The target is the energy transducer TonB from Comamonadaceae, possibly only one domain of it.

Target sequence: MVAAPSAAETPQDYKQDAARHLYAAYAPLVRKGKLEPLLYGVAIVETELDVDGKVLGVQILRPPAAPEVGPWIVRMIQAASPLPAPARMGPGRFTEIWLVERAGTFQLDTLSEGQN

Starting antibody, heavy (H:) then light (L:) variable domain, each chain numbered sequentially from 1: VH: QVQLQQSDAELVKPGASVKISCKASGYLFIPFAIHWAKQKPEQGLEWIGYIIPVDGTTKYNEKFKGKATLTADKSSSTAYMQLNSLTSEDSAVYFCKRELGDHWGQGTTLTVSS VL: DIQMTQSPASLSVSVGETVTITCRASENIYNRLAWYQQKQGKSPQLLVYAADKLEDGVPSRFSGSGSGTQYSLKINSLQSEDFGSYYCQHEDEDSWTFGGGTRLEIK

In silico complex, binder last:
């Protein structure tokens, strides 16, 4: 499904639209409530978009300790392309922190509900 | 609940081929790699390779190139392993496993016998 | 390719004893090592991941340790349900390597 364009005017507001899009795309994998005390992987991820929200690239800026988590995050972001078109901000890059549990459930820092 | 259900035990003759299935349920199948491992009786585990269902990407342990072929059917959430040119050395239990977490199939016993 | 050398290959021990199983990697694996228990006829079950992190539900008598190329699984005060086979596993981003396994037999 193609996401509606983002009305966000700032990078901080755009990150929320992108995070909500990813939560909609992967709803069964989104951890509801607080994260478990010991995360399997925490990664800082940069995503590059074109003017239409198509994912041009995904880079792991800080790799997680568990080596399979990074490539898994990249596949998740690529499969959710296009993200909401950055109609007001224009094309560019944004970062997100992925908080991944051992079972393959996750939260994004932008929408995180905390950790126990 | 994540579940990987493997196909039933097989008894086959040398030289034949077999296709073992691993049906996934309880999670979103496409983005998770499925690994396969071999275990001969009274011996250790041996990694065969993996497949990533979203794009069909595979990687094989060099020992199993030409022996094993990994595929996945996205519409049925099922991963497959075909083993060719079977010999008695292929008699083993074969497991599938999802990446992330501790999610194994129950194992499929293959017996290659004349 | 990374080689994993696991020892001993087998042990016969009594309930209540303490056991140490070791796994040596051919090069630094940066704590990317798991320990599995396998009962006869069953699939492997995870005990320890990332060298020293105990999987949920695993009894605290199990512990993992080590770094670099040398890793150990320790079982304190062995229980009758602990017999079976144990495997170390190295997981990098695109391949797995298992140790040769240790059969633990209870006297």
């Amino acid at each position: 499904m193609v996401a509606a364009p983002s009305a966000a005017e700032t990078p901080q507001d755009y990150k929320q639209d992108a995070a909500r899009h990813l939560y909609a795309a992967y709803a069964p994998l989104v951890r509801k409530g607080k994260l478990e005390p010991l995360l399997y992987g925490v990664a800082i991820v940069e995503t590059e978009l074109d003017v239409d929200g198509k994912v041009l690239g995904v880079q792991i800026l800080r790799p997680p300790a568990a080596p399979e988590v990074g490539p898994w995050i990249v596949r998740m972001i690529q499969a959710a392309s296009p993200l909401p078109a950055p109609a007001r901000m224009g094309p560019g890059r944004f970062t997100e922190i992925w908080l991944v549990e051992r079972a393959g459930t996750f939260q994004l820092d932008t929408l995180s509900e905390g950790q126990n | 609940q994540v579940q990987l259900q493997q196909s039933d035990a097989e008894l086959v003759k040398p030289g034949a081929s077999v296709k073992i299935s691993c049906k996934a349920s309880g999670y979103l199948f496409i983005p998770f790699a499925i690994h396969w491992a071999k275990q001969k009786p009274e011996q250790g585990l041996e990694w065969i390779g993996y497949i990533i269902p979203v794009d069909g990407t595979t990687k094989y342990n060099e020992k199993f190139k030409g022996k094993a072929t990994l595929t996945a059917d996205k519409s049925s959430s099922t991963a497959y392993m075909q083993l060719n040119s079977l010999t008695s050395e292929d008699s083993a239990v074969y497991f599938c496993k999802r990446e992330l977490g501790d999610h194994w199939g129950q194992g499929t016993t293959l017996t290659v016998s004349s | 390719d990374i080689q994993m050398t696991q020892s001993p290959a087998s042990l016969s021990v009594s309930v209540g004893e303490t056991v140490t199983i070791t796994c040596r990697a051919s090069e630094n694996i940066y704590n990317r090592l798991a320990w599995y228990q396998q009962k006869q006829g069953k699939s492997p079950q995870l005990l320890v991941y990332a060298a020293d992190k105990l999987e949920d539900g695993v009894p605290s008598r199990f512990s993992g340790s080590g770094s670099g190329t040398q890793y150990s699984l320790k079982i304190n005060s062995l229980q009758s349900e602990d017999f079976g086979s144990y495997y170390c596993q190295h997981e990098d981003e695109d391949s797995w390597t298992f140790g040769g396994g240790t059969r633990l037999e209870i006297k």

Every structure and every outcome below is a model's computed view of the interface; none was measured in a laboratory.

The first variant carried two neighboring substitutions in CDR-H3, H:R98L and H:E99G. Its predicted binding was far weaker, so the starting design remained the template. In the template, the side chain of H:R98 hydrogen-bonded to the backbone of the target's A103, and H:E99 formed a salt bridge with the target's R75, although it also sat near the like-charged E68. The model found no settled placement for the variant. Leucine and glycine can make neither polar contact, which probably contributed, but the two losses cannot be separated.

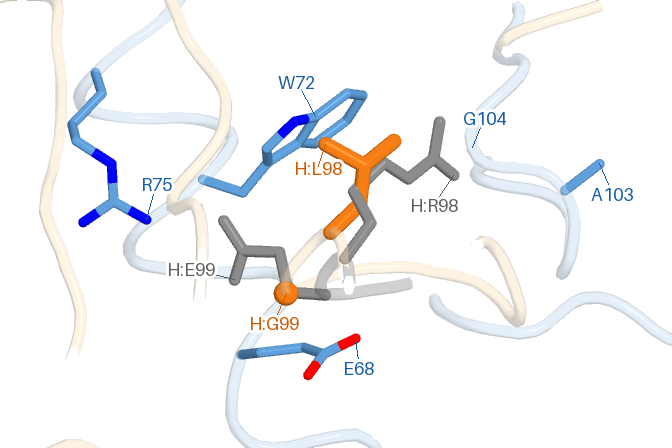
Close-up of H:R98L and H:E99G, old side chains gray and new ones orange, with the target's E68, W72, R75, A103 and G104 in blue. Only one of the repeated predictions is pictured each time, with dashes for its possible hydrogen bonds; some don't hold up in repeat predictions, and the text doesn't count them.

Next came L:E55L, a single substitution in CDR-L2. This was a better predicted binder and became the template. The original glutamate formed a salt bridge with the target's R102; the new leucine made only slight contact with that arginine. Losing a salt bridge would not normally look like progress. One inference is that this one paid back little, because charged groups must shed water to pair.

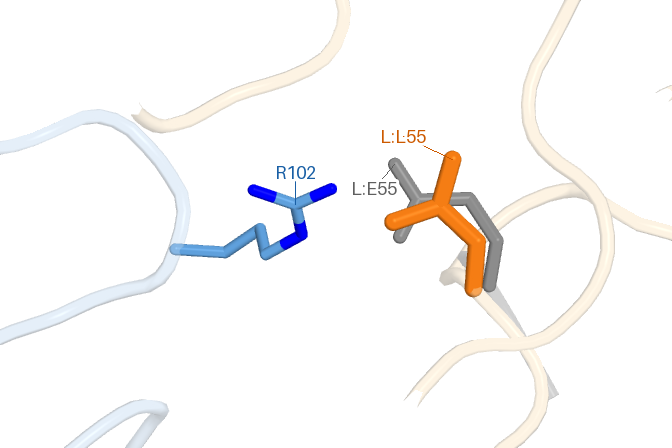
Close-up of L:E55L beside the target's R102.

With L55 in place, a variant combined H:L100I and H:G101P in CDR-H3. The model predicted a large loss, and the template stood. H:L100 had been packing against the target's Y40, E68, W72 and G104, with its backbone hydrogen-bonded to E68, while H:G101 paired backbone to backbone with R102. None of this could be traced in the variant, which had no reliable pose. Isoleucine is about as greasy as leucine, so lost hydrophobicity is an unlikely cause; side-chain shape or proline's stiffness may matter more.

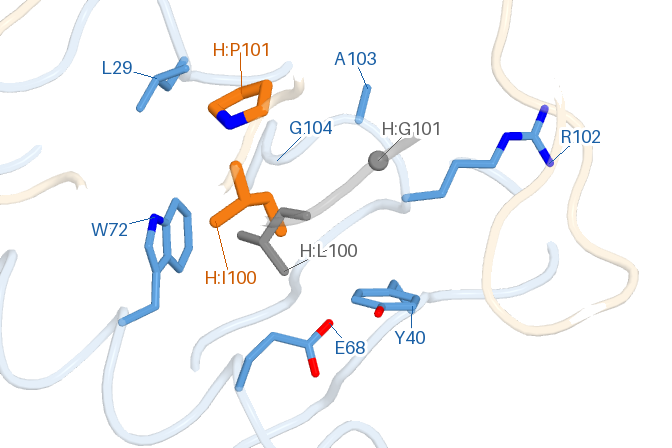
Close-up of H:L100I and H:G101P with the target's L29, Y40, E68, W72, R102, A103 and G104.

The following variant paired H:P31Y in CDR-H1 with L:W96L in CDR-L3. It was more likely to bind, by the model, and both substitutions were carried forward. H:P31 had packed on the target's M76; the tyrosine reached Y26 and A79 as well, and the backbone hydrogen bond to R75 survived. L:96 had no steady target contact before or after. The larger aromatic surface at H:31 plausibly helped, but the pair was tested together, so the credit stays shared.

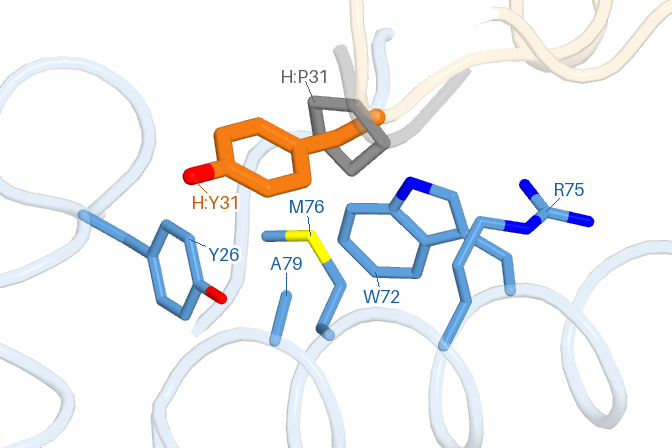
Close-up of H:P31Y with the target's Y26, W72, R75, M76 and A79.

H:Y31S and L:R32I were then tried together, the second in CDR-L1. Predicted binding was weaker, and the template was kept. The serine lost the tyrosine's packing on the target's Y26, M76 and A79, leaving a backbone hydrogen bond, now to W72. At L:32, isoleucine still packed on the target's P67, as arginine had. The likelier culprit is the small side chain at H:31, though L:R32I cannot be cleared.

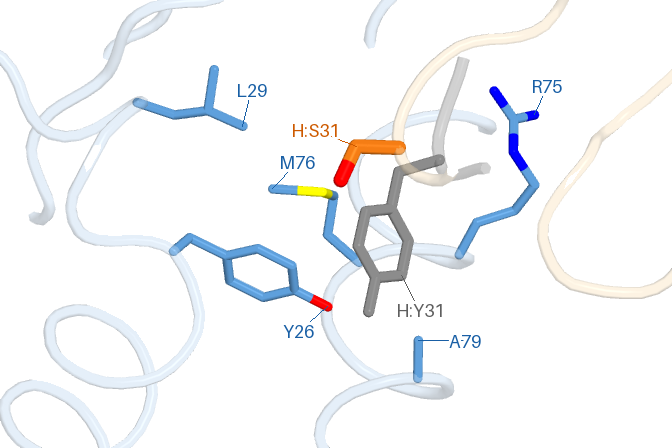
Close-up of H:Y31S with the target's Y26, L29, R75, M76 and A79.

Another variant placed polar side chains at two greasy positions, H:F32Q in CDR-H1 and H:L100N in CDR-H3. It was predicted to bind far less well, and the template did not change. H:F32 had packed on the target's L29 and W72, and H:L100 on Y40, E68, W72 and G104. The model no longer placed the antibody with any confidence. Polar amides are poor replacements for hydrophobic side chains against such a surface, a reasonable inference for the pair but not proof for either one.

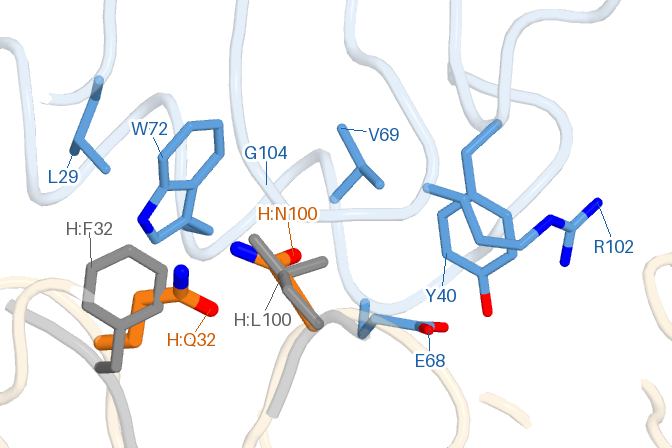
Close-up of H:F32Q and H:L100N with the target's L29, Y40, E68, V69, W72, R102 and G104.

L:R32N was tested alone. The result was a large predicted loss, and R32 stayed in the template. Oddly, asparagine still packed on the target's P67, just as arginine had. The changes lay elsewhere: H:Y31 lost its backbone hydrogen bond to R75, H:V54 its packing on R75, and L:E93 its packing on P71. These suggest a shifted pose, but the contacts at L:32 itself do not explain so large a drop.

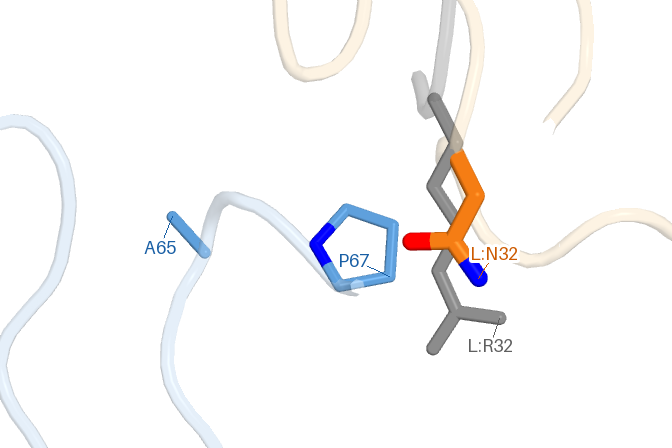
Close-up of L:R32N with the target's A65 and P67.

Back in CDR-H3, one variant joined H:E99A to H:L100R. It was a far poorer predicted binder and was set aside. The template's H:E99 bridged to the target's R75, and H:L100 filled a largely hydrophobic patch around Y40 and W72. The alanine cannot form a salt bridge, and the arginine brings a charge where a greasy side chain had been. Either could plausibly be costly; with no dependable pose, the model does not say which was.

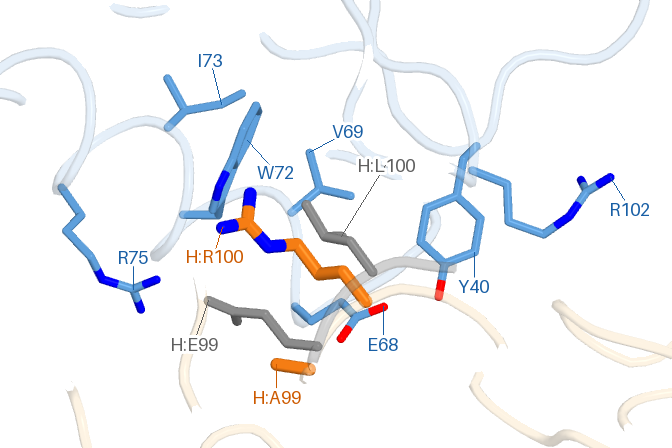
Close-up of H:E99A and H:L100R, laid onto the template's pose, with the target's Y40, E68, V69, W72, I73, R75 and R102.

H:Y31F removed only the tyrosine's hydroxyl. Predicted binding was essentially unchanged, and the template kept its tyrosine. Phenylalanine packed on the same target residues, Y26, M76 and A79, and the backbone hydrogen bond to R75 remained, joined by one to W72. Small gains and losses elsewhere seemed to offset each other. The inference is that the aromatic ring matters here and the hydroxyl adds little.

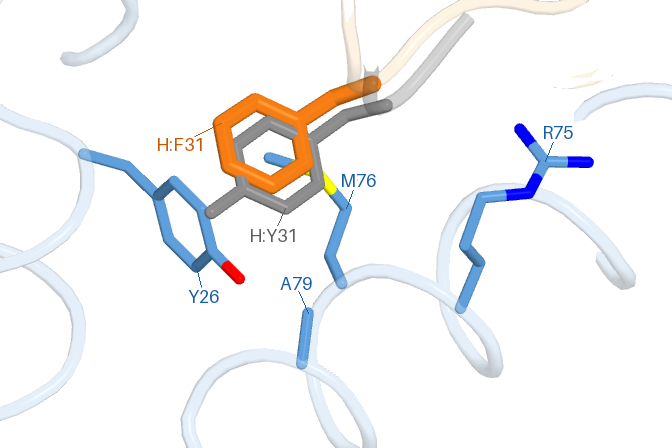
Close-up of H:Y31F with the target's Y26, R75, M76 and A79.

Then H:F32W was combined with L:E91D in CDR-L3. The model predicted much weaker binding, and neither substitution was kept. H:F32 had packed on the target's L29 and W72; L:E91 had packed on P67 while lying close to the like-charged E68. No trustworthy pose emerged for the variant. Tryptophan is aromatic too, so its extra bulk may have been the difficulty, but the shorter acid at L:91 could equally have contributed.

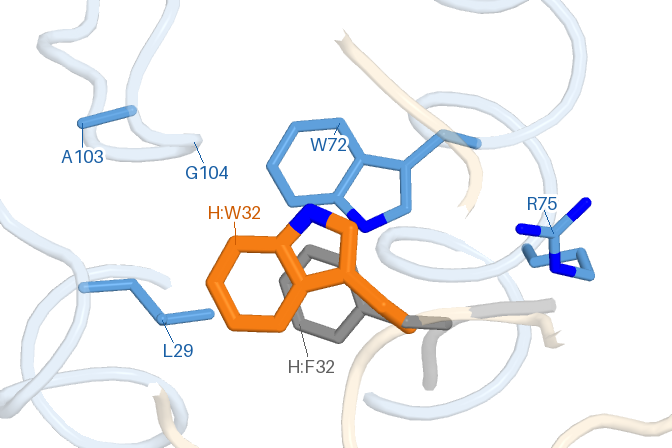
Close-up of H:F32W with the target's L29, W72, R75, A103 and G104.

H:F32L and H:G101W were introduced together. This variant was far less likely to bind, by the model, and the template held. In the template, H:G101 met the target's R102 through a backbone-to-backbone hydrogen bond. Replacing a residue that has no side chain with one that has the largest probably caused crowding. Leucine at H:32 remains greasy but lacks the ring, and its share of the loss is unknown.

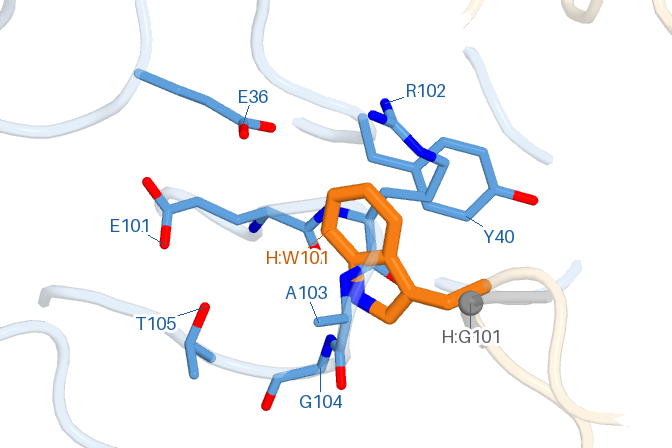
Close-up of H:G101W, laid onto the template's pose, with the target's E36, Y40, E101, R102, A103, G104 and T105.

The next pair was H:Y31L and L:E93Y. It was predicted to diminish binding, so the template went on unaltered. Leucine still packed on the target's Y26 and M76 and kept the backbone hydrogen bond to R75, but it lost A79. L:Y93 packed on P67 and P71, as glutamate had. The loss of the aromatic ring at H:31 is a fair suspect, given how well phenylalanine was tolerated, though L:E93Y came along with it.

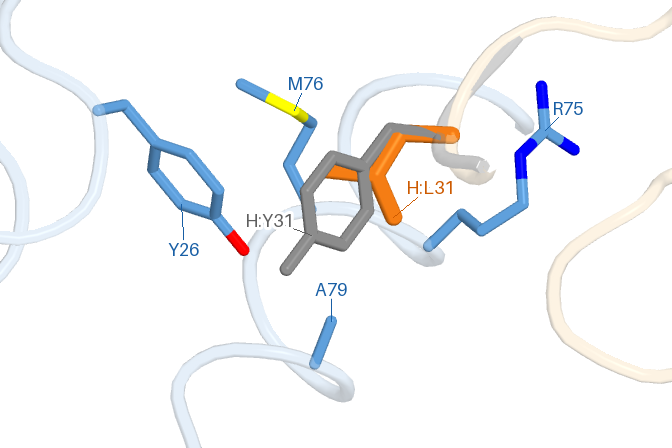
Close-up of H:Y31L with the target's Y26, R75, M76 and A79.

L:N31D and L:R32N, neighbors in CDR-L1, were tried next. The predicted loss was again large, and the template was retained. L:31 had no steady target contact with either side chain, and N32 still packed on the target's P67. Farther away, H:V54 lost its packing on R75, and H:L100 its backbone hydrogen bond to E68. Since L:R32N alone had already done badly, the simplest reading is that D31 failed to rescue it.

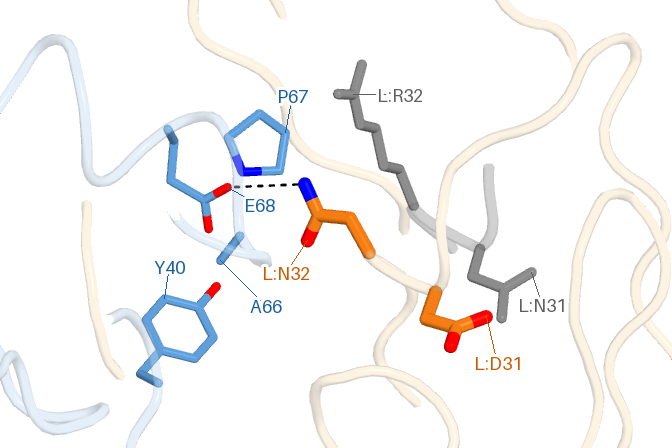
Close-up of L:N31D and L:R32N with the target's Y40, A66, P67 and E68.

L:Y30D and L:R32N then went in together. This variant was a better predicted binder and became the template. L:30 showed no steady contact before or after, and L:N32 packed on the target's P67 as before. Because L:R32N had been tested alone on the same template, the comparison is clean: with N32 present, Y30D turned a large predicted loss into a gain. The contacts do not show why, and a similar acid at L:31 had not done it.

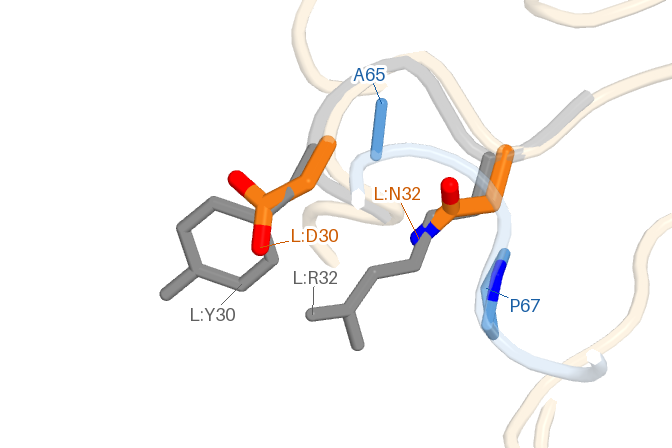
Close-up of L:Y30D and L:R32N with the target's A65 and P67.

On this updated template, H:L100N was combined with L:N32W. Predicted binding fell sharply, and the template stayed as it was. H:L100 still had its packing on the target's Y40, E68, W72 and G104 to lose, and L:N32 its contact with P67. The model gave no firm placement. A polar amide in a greasy site is a likely problem, but the bulky tryptophan may have added its own.

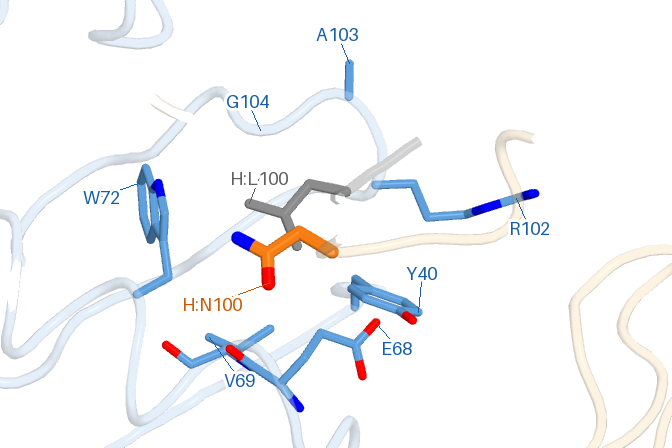
Close-up of H:L100N with the target's Y40, E68, V69, W72, R102, A103 and G104.

H:L100N returned with a different partner, L:K53M in CDR-L2. Again the model predicted a large loss, and the template survived. L:K53 had packed on the target's L38, a contact that could no longer be read because the pose was uncertain. Asparagine at H:100 had now accompanied three different partners, each time with a heavy predicted penalty. That points toward H:100 as the common cause, without isolating it.

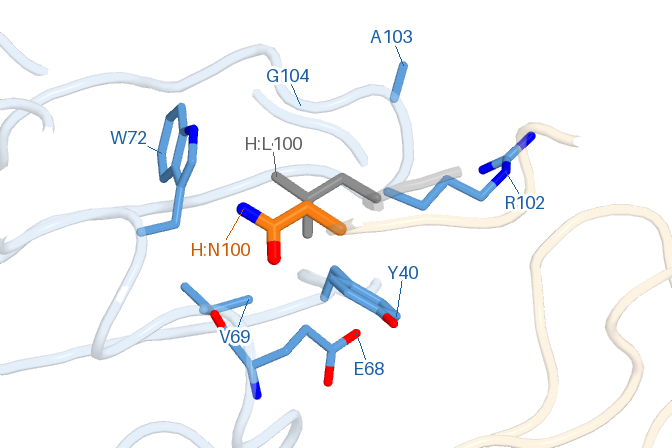
Close-up of H:L100N, from the variant that also carried L:K53M, with the target's Y40, E68, V69, W72, R102, A103 and G104.

H:L100P came with L:L55V. It was a much poorer predicted binder, and the template was unchanged. Here the model did offer a pose. Proline kept packing on the target's E68 and W72 but lost Y40, G104 and the backbone hydrogen bond to E68. Nearby, H:E99 lost its salt bridge with R75 and H:G101 its backbone pairing with R102. L:V55 still packed on R102. Proline's rigid ring probably disturbed the loop.

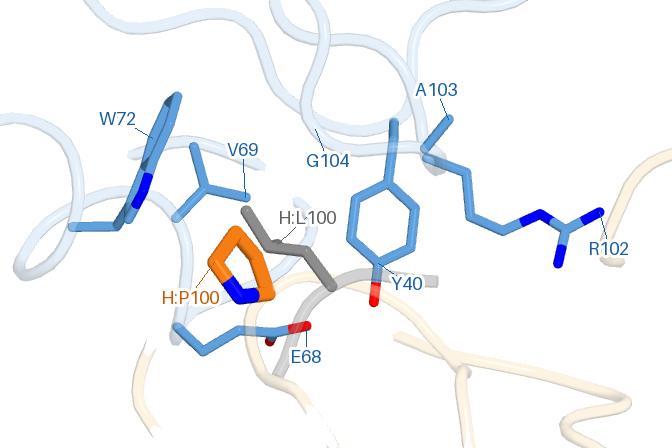
Close-up of H:L100P with the target's Y40, E68, V69, W72, R102, A103 and G104.

Finally, H:L100K was tested by itself. The model predicted a large loss, and the template was not replaced. With no partner to share the blame, this variant shows that lysine at H:100 is strongly disfavored. The target's E68 is close by, so an opposite charge might have seemed attractive, yet the model found no secure pose. Presumably the greasy contacts with Y40 and W72 were worth more.

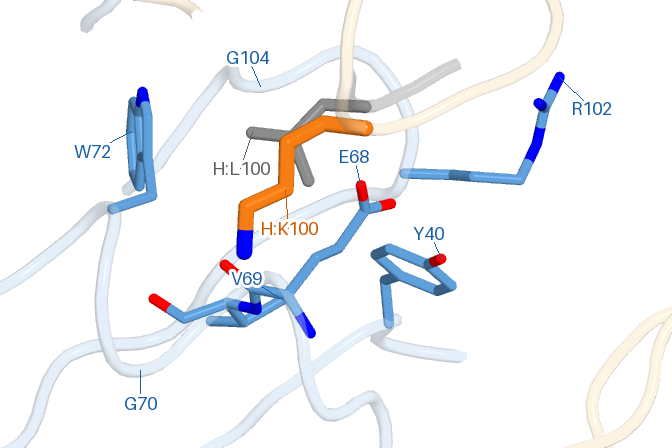
Close-up of H:L100K, laid onto the template's pose, with the target's Y40, E68, V69, W72, G70, R102 and G104.

The best design overall was therefore the last template, carrying H:P31Y, L:Y30D, L:R32N, L:E55L and L:W96L. It was a far better predicted binder than the starting antibody.

Final antibody, heavy then light variable domain: VH: QVQLQQSDAELVKPGASVKISCKASGYLFIYFAIHWAKQKPEQGLEWIGYIIPVDGTTKYNEKFKGKATLTADKSSSTAYMQLNSLTSEDSAVYFCKRELGDHWGQGTTLTVSS VL: DIQMTQSPASLSVSVGETVTITCRASENIDNNLAWYQQKQGKSPQLLVYAADKLLDGVPSRFSGSGSGTQYSLKINSLQSEDFGSYYCQHEDEDSLTFGGGTRLEIK

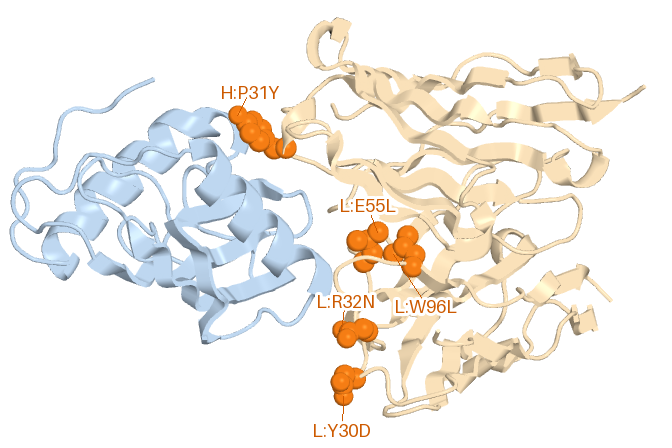
The whole final complex, target pale blue and antibody pale orange, with the side chains that differ from the start as orange spheres.

What does this target want from a binder? The predictions favor a greasy CDR-H3 tip at H:100, where leucine sits among the target's Y40, E68, W72 and G104. Lysine failed there alone, and isoleucine, asparagine, arginine and proline failed in company. At H:31 they favor an aromatic ring against Y26, M76 and A79: tyrosine and phenylalanine were equivalent, while serine and leucine appeared in weaker pairs. Phenylalanine at H:32, facing L29 and W72, is best left alone, although its replacements were never tested singly.

Around these, the polar contacts of H:R98 with A103 and H:E99 with R75 look worth keeping, as does glycine at H:101 beside R102; here too the evidence comes only from combined substitutions. On the light chain, leucine at L:55 was preferred to glutamate, so a salt bridge is not automatically an asset. L:N32 was favored only together with L:D30, a reminder to test neighboring residues jointly. Above all, avoid charge, polar amides or proline at H:100, and bulk or stiffness at H:101.